# Shaping a minibinder for a Streptomyces XRE regulator

The target is an XRE family transcriptional regulator from an unclassified Streptomyces, possibly just one domain of it.

Target sequence: MQTQRETTAEARALRDTTEQSIAGIARFLQDTFSQRVVAFIAGIEDPKQVGKWCREQNAPRFDSEMRLRTAYQIFKFIESAENLHTARAWMIGMNPQLDDDSPLQAIASERYKEVMTAARAYLQGDL

Starting minibinder, 64 residues: MKKKRTEEEIIELFFKLFGDDPRVDKDIEAILENGKINPESYRRFSRRNSIFLRFYYKYWKPRR

Predicted starting complex, target first:
């Protein structure tokens, strides 16, 4: 059963993700990680394309956008319950619940339900 | 079922994405420092991310 803090944080993360533009999400992820990492998450080869998204010169395809929105949502979910450093470390680190992939790697593979489940398990404190 | 990456593939991908990111050290240092004030926070992180911590001390930290 989720705690009240966890449920509120999850709802806030979803709201923030819904209200934020894809350009804003791309800028946030670029600043939080790097342009190279955003390209990896989005499933594209050229990191310069991320800069174009950030400047609103074009928009990602739907599949790339969903990957970026999921990464943003999960990051905000963990960050609001913990902090920036813990959220970064959790997103990039190998996770046994994800077959030793990182959450970012799993998101890039569109394993969204698995990553959200892992995030909830992390914040619940139970194994 | 998804193909599992080898340890070498995991290491290579991590360094490809984060090898030039000094914030990896800052993240771990901040988590350790917070753990002095809030030990449950560190225990939660270490329990869930034990493979990453092993990787950090075995592969990442020695290259620094």

The target's site combines nonpolar residues (V37, F40, A89, I92, M94) with charged ones, including R36, E82, R88 and an acidic loop, D99 to D101. All structures and binding effects here come from computation, not experiment.

Each variant mutates the working design, meaning the best so far.

## L13K + F55W

If I introduce L13K + F55W, does predicted binding go down?

Result: Yes, it drops sharply. Binder L13 rests against target F40 and Q105, while lysine keeps only Q105, probably because its charge suits the nonpolar surface poorly. Tryptophan at binder position 55 still meets target M94.

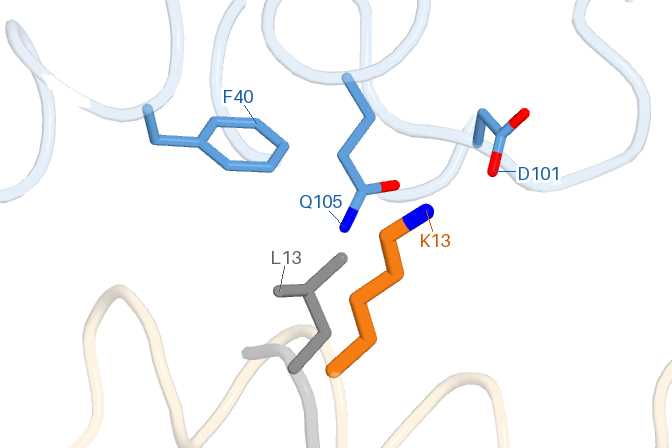
L13K near target F40 and Q105, with the old side chain gray, the new one orange and target residues blue. Dashes in these pictures mark polar contacts in a single prediction; only those that persist from model to model count as bonds in the text.

## L13M + F14N + V24E

Do L13M + F14N + V24E give a better or a worse predicted binder?

Result: A far worse one, with no reliable pose. Binder F14 originally covers target I92 and M94, and binder V24 grazes target R88 and I92. Polar replacements plausibly spoil this nonpolar fit.

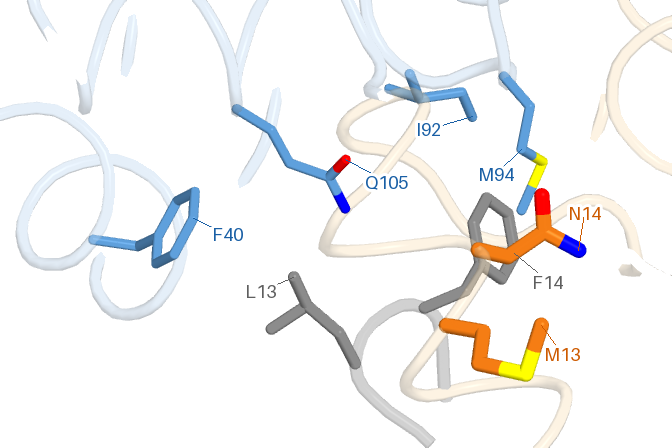
F14N and L13M overlaid on the earlier pose, near target F40, I92 and M94.

## D20S + R44G + F45Y

Would D20S + R44G + F45Y strengthen the modelled grip?

Result: No, it weakens greatly, leaving the binder's placement uncertain. The mutations remove the charges that pair binder D20 with target R36 and binder R44 with target E82. They also add a hydroxyl to the ring lying against target A89 and Y122. Any of these could contribute.

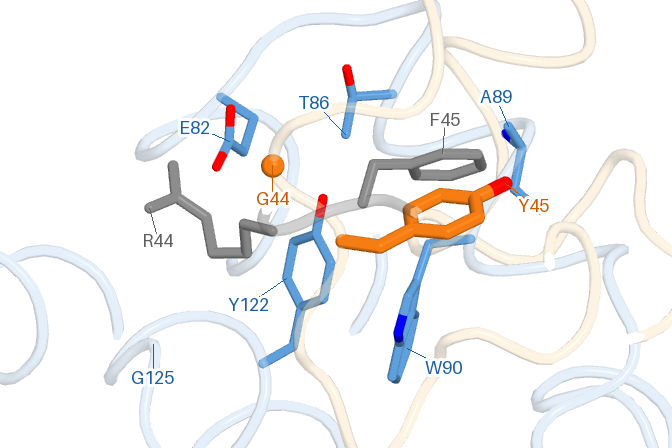
R44G and F45Y overlaid on the earlier pose, near target E82, A89 and Y122.

## A30L + N49H + F52M

Do A30L + N49H + F52M make a better predicted binder?

Result: No, a much worse one. Binder F52 lies across target I92, G93 and M94, whereas methionine finds no lasting contact. Binder L30 still touches target H85 and binder H49 meets target Y122, so the missing ring is the likeliest cause.

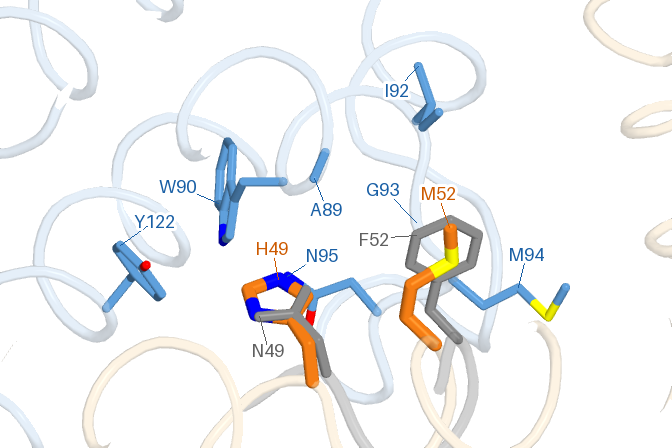
F52M and N49H near target I92, G93, M94 and Y122.

## L13M + F55Q

If I introduce L13M + F55Q, is binding expected to fall?

Result: Yes, steeply. Methionine preserves leucine's contacts with target F40 and Q105. However, binder positions 55 and 14 both let go of target M94, suggesting that covering this nonpolar side chain matters.

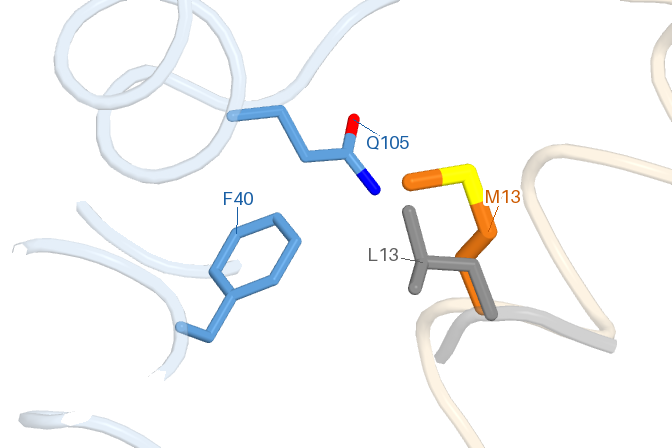
L13M beside target F40 and Q105.

## K4Y + R5N + D27Q

Is the binder predicted to be better or worse with K4Y + R5N + D27Q?

Result: Far worse. Salt bridges from binder R5 to target D101 and binder D27 to target R88 disappear. Glutamine still hydrogen-bonds to that arginine, but binder Y4 and N5 find no stable partners. Lost charge pairing may explain the decline.

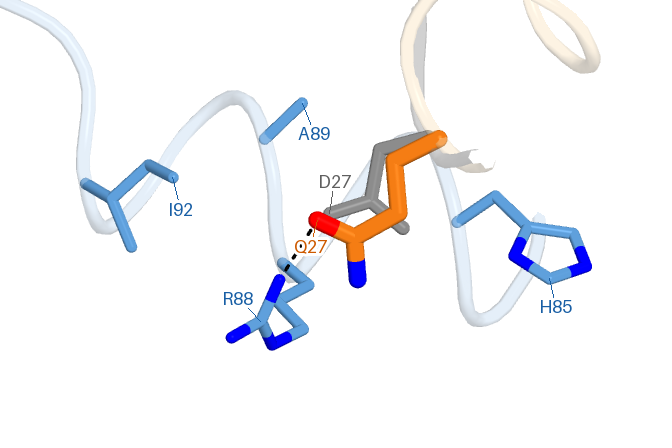
D27Q near target H85 and R88.

## K16L + K26R + I51D

Would K16L + K26R + I51D tighten the predicted grip?

Result: No, it loosens severely, and no dependable pose emerges. Binder I51 originally sits on target M94 and P96, while both lysines are peripheral. Aspartate may sacrifice that packing and repel the target's nearby acidic loop.

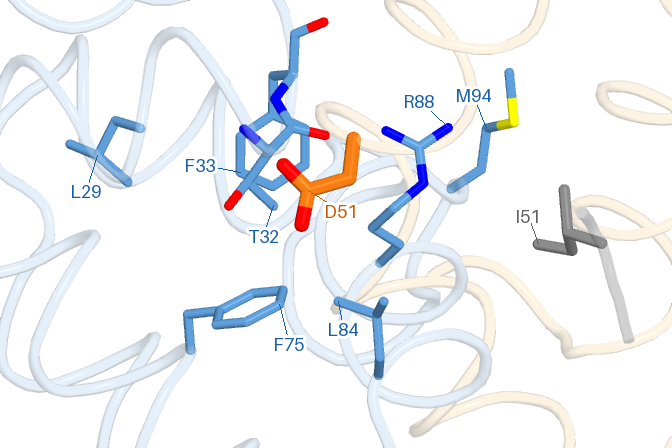
I51D overlaid on the earlier pose, with target F33, R88 and M94 among the residues drawn.

## K4Y + R23G + A30T

Do K4Y + R23G + A30T improve computed binding?

Result: No, it is much worse, and the binder cannot be placed reliably. Binder R23 normally hydrogen-bonds to the target backbone at D31, T32 and F33. Glycine has no side chain to do so and may also destabilize the binder's second helix.

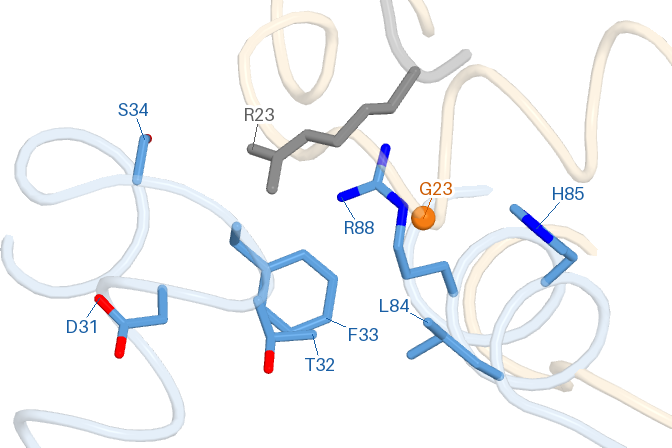
R23G overlaid on the earlier pose, near target D31, T32 and F33.

## L17M + R23S + F55A

If I introduce L17M + R23S + F55A, does modelled binding decline?

Result: Yes, by a lot. Binder M17 retains packing with target V37 and F40 and adds a backbone hydrogen bond to target R36. The shortened side chains are likelier culprits: serine loses arginine's bonds to the target backbone, and alanine loses target M94.

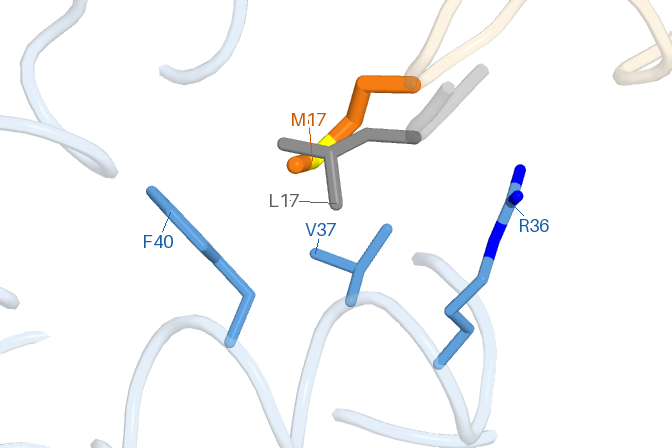
L17M beside target R36, V37 and F40.

## K26F + R44K + R47V

Do K26F + R44K + R47V help or hurt predicted binding?

Result: They hurt it badly. Lysine keeps the charge that pairs binder R44 with target E82, and the other two positions originally only brush the target. With no trustworthy new pose, the contacts leave this loss unexplained.

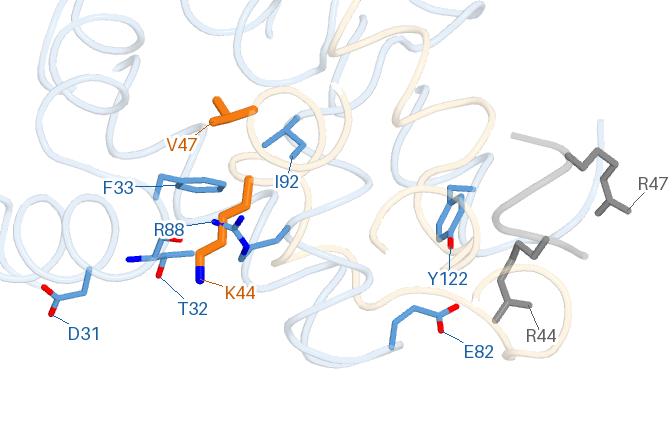
R44K and R47V overlaid on the earlier pose, with target residues including E82 and Y122.

## I10Q + F52Y

Would I10Q + F52Y strengthen the computed grip?

Result: Yes, it strengthens, and both mutations enter the working design. Binder I10 rests on target M94 and D100; glutamine instead hydrogen-bonds to target Q105 and the D100 backbone, which seems to suit this polar edge. Tyrosine keeps a ring on target I92 and G93, though it leaves M94. Neither mutation can be credited alone.

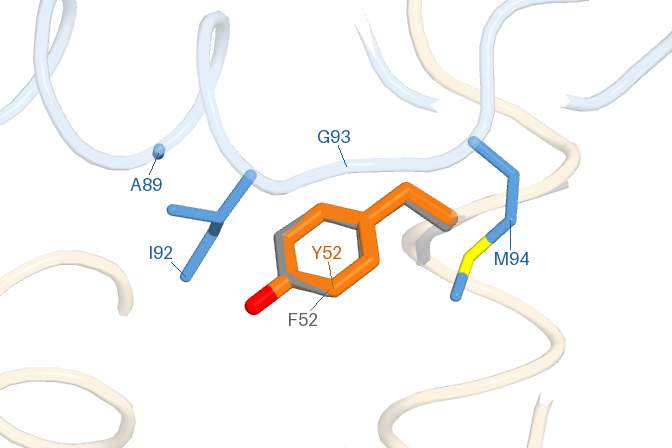
F52Y near target I92, G93 and M94.

## F18I + D21S + A30K

Do F18I + D21S + A30K make a better modelled binder?

Result: No, a far worse one. Binder F18 spans target V37 and I92, but the smaller isoleucine reaches only I92. Binder L13 also loses target F40 and Q105, suggesting that the first helix sits less snugly. Binder K30 keeps alanine's contact with target H85.

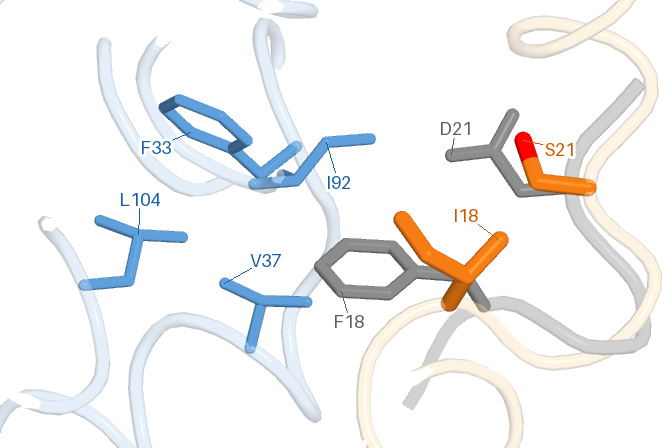
F18I and D21S near target F33, V37 and I92.

## L17Q + S41Q

If I introduce L17Q + S41Q, does predicted binding go down?

Result: No, it holds about steady, and the working design is unchanged. Binder position 17 keeps target F40 but gives up R36 and V37. Binder Q41 hydrogen-bonds to target E82, which serine hardly reaches, so the changes may offset each other.

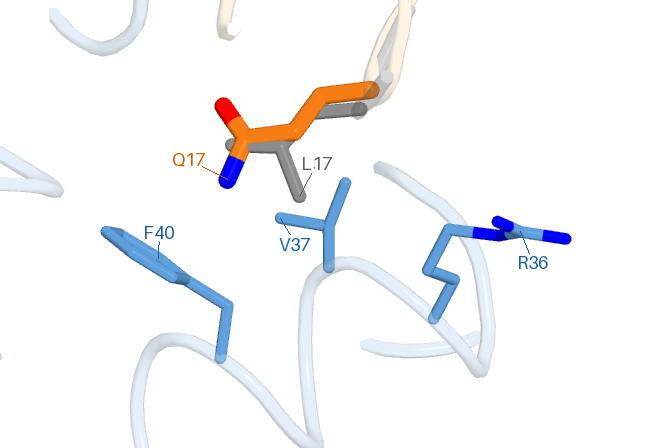
L17Q beside target R36, V37 and F40.

## K2H + R5K + I51K

Do K2H + R5K + I51K give a better or a worse predicted binder?

Result: A better one, so all three join the working design. Binder position 2, previously unengaged, now hydrogen-bonds to target D101 and R111. Binder K5 preserves the salt bridge to target D101. Where isoleucine touches only target P96, binder K51 also meets target M94 and pairs with D100. Lysine's hydrocarbon stem and charged tip plausibly suit this boundary, although its contribution is not isolated.

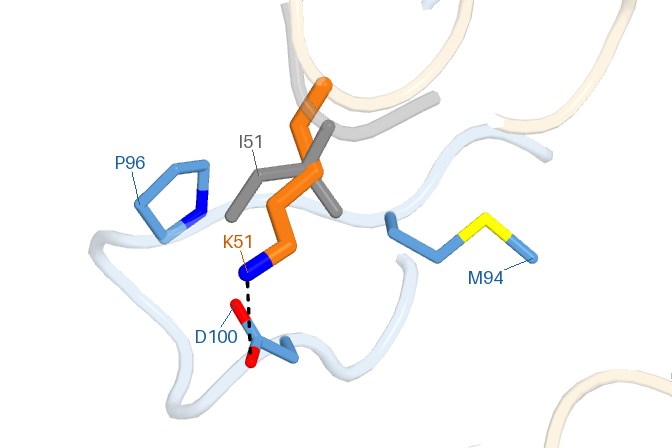
I51K beside target M94, P96 and D100.

## F14P + F18V + D21E

Would F14P + F18V + D21E firm up the predicted grip?

Result: No, it weakens drastically, with no convincing pose. The binder loses the rings covering target V37, I92 and M94, and proline probably disrupts its first helix.

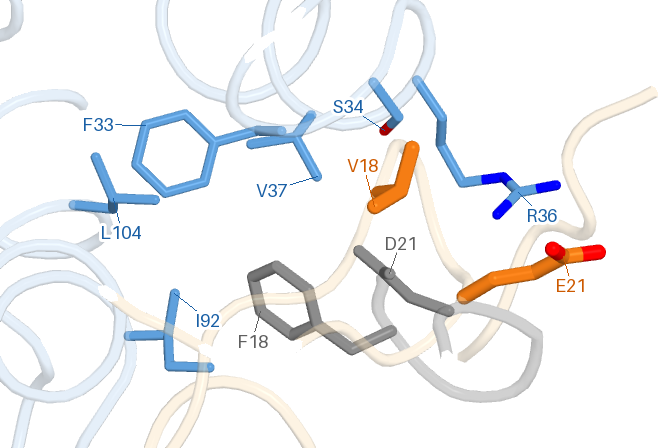
F18V and D21E overlaid on the earlier pose, near target F33, V37 and I92.

## D27Q + R48N + F55G

Are D27Q + R48N + F55G expected to make a better binder?

Result: No, a much worse one, and the pose shifts. The binder loses salt bridges from D27 to target R88 and from R48 to target E82, along with F55's packing against target M94. The damage is probably shared.

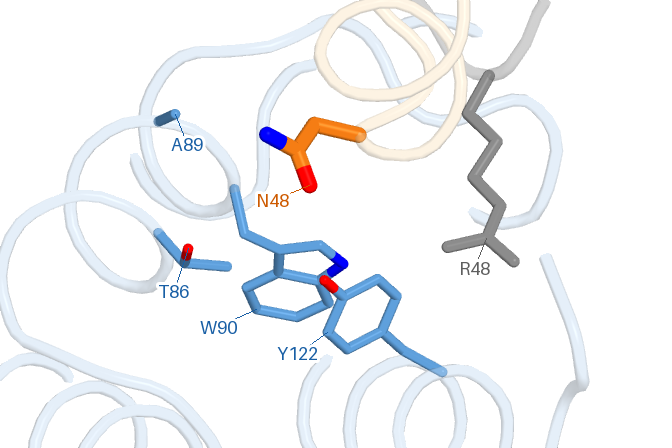
R48N near target W90 and Y122, with the old binder overlaid on the new pose.

## F45Q + K51R

If I introduce F45Q + K51R, does computed binding go down?

Result: Yes, it drops. Binder position 45 trades packing against target T86 and A89 for a hydrogen bond to Y122. Binder R51 keeps the bridge to target D100 but loses P96. The new polar contacts apparently cannot replace the lost packing.

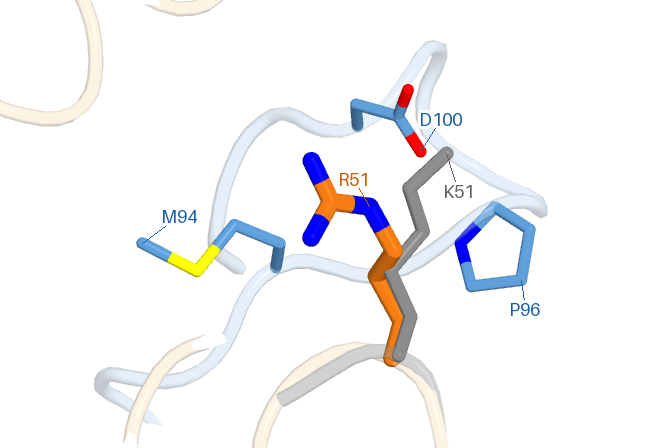
K51R beside target M94, P96 and D100.

## What this target wants from a binder

The best predicted design carries K2H + R5K + I10Q + I51K + F52Y.

Final sequence: MHKKKTEEEQIELFFKLFGDDPRVDKDIEAILENGKINPESYRRFSRRNSKYLRFYYKYWKPRR

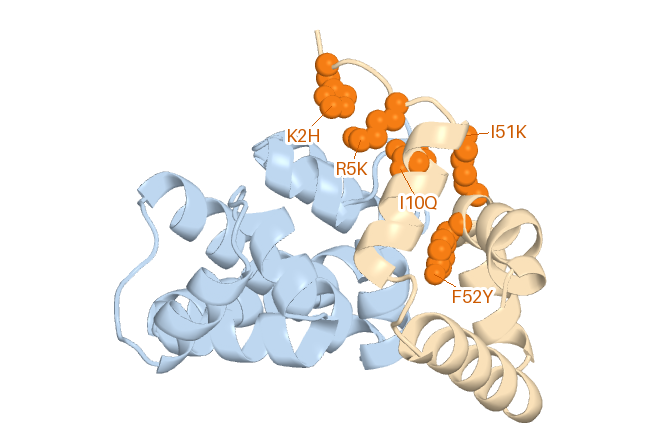
The final complex, with the target pale blue, the binder pale orange and mutated side chains as orange spheres.

Every variant combines mutations, so preferences at single positions are inferences. The predictions favor aromatic binder residues over the target's nonpolar surface: F14, F18, F45, F55 and phenylalanine or tyrosine at 52, supported by L13. Binder position 17 appears more forgiving, accepting glutamine alongside S41Q.

Around that core, they favor complementary charges: binder D20 and D27 opposite target R36 and R88, binder R44 and R48 opposite target E82, and binder K5 and K51 at the target's acidic loop. Binder H2 and Q10 add hydrogen bonds near that loop, while binder R23 reaches the target backbone at D31 to F33.

The predictions argue against shrinking the aromatic residues, removing salt bridges, shortening binder R23, putting proline in an interface helix, or placing a negative charge beside the target's acidic loop.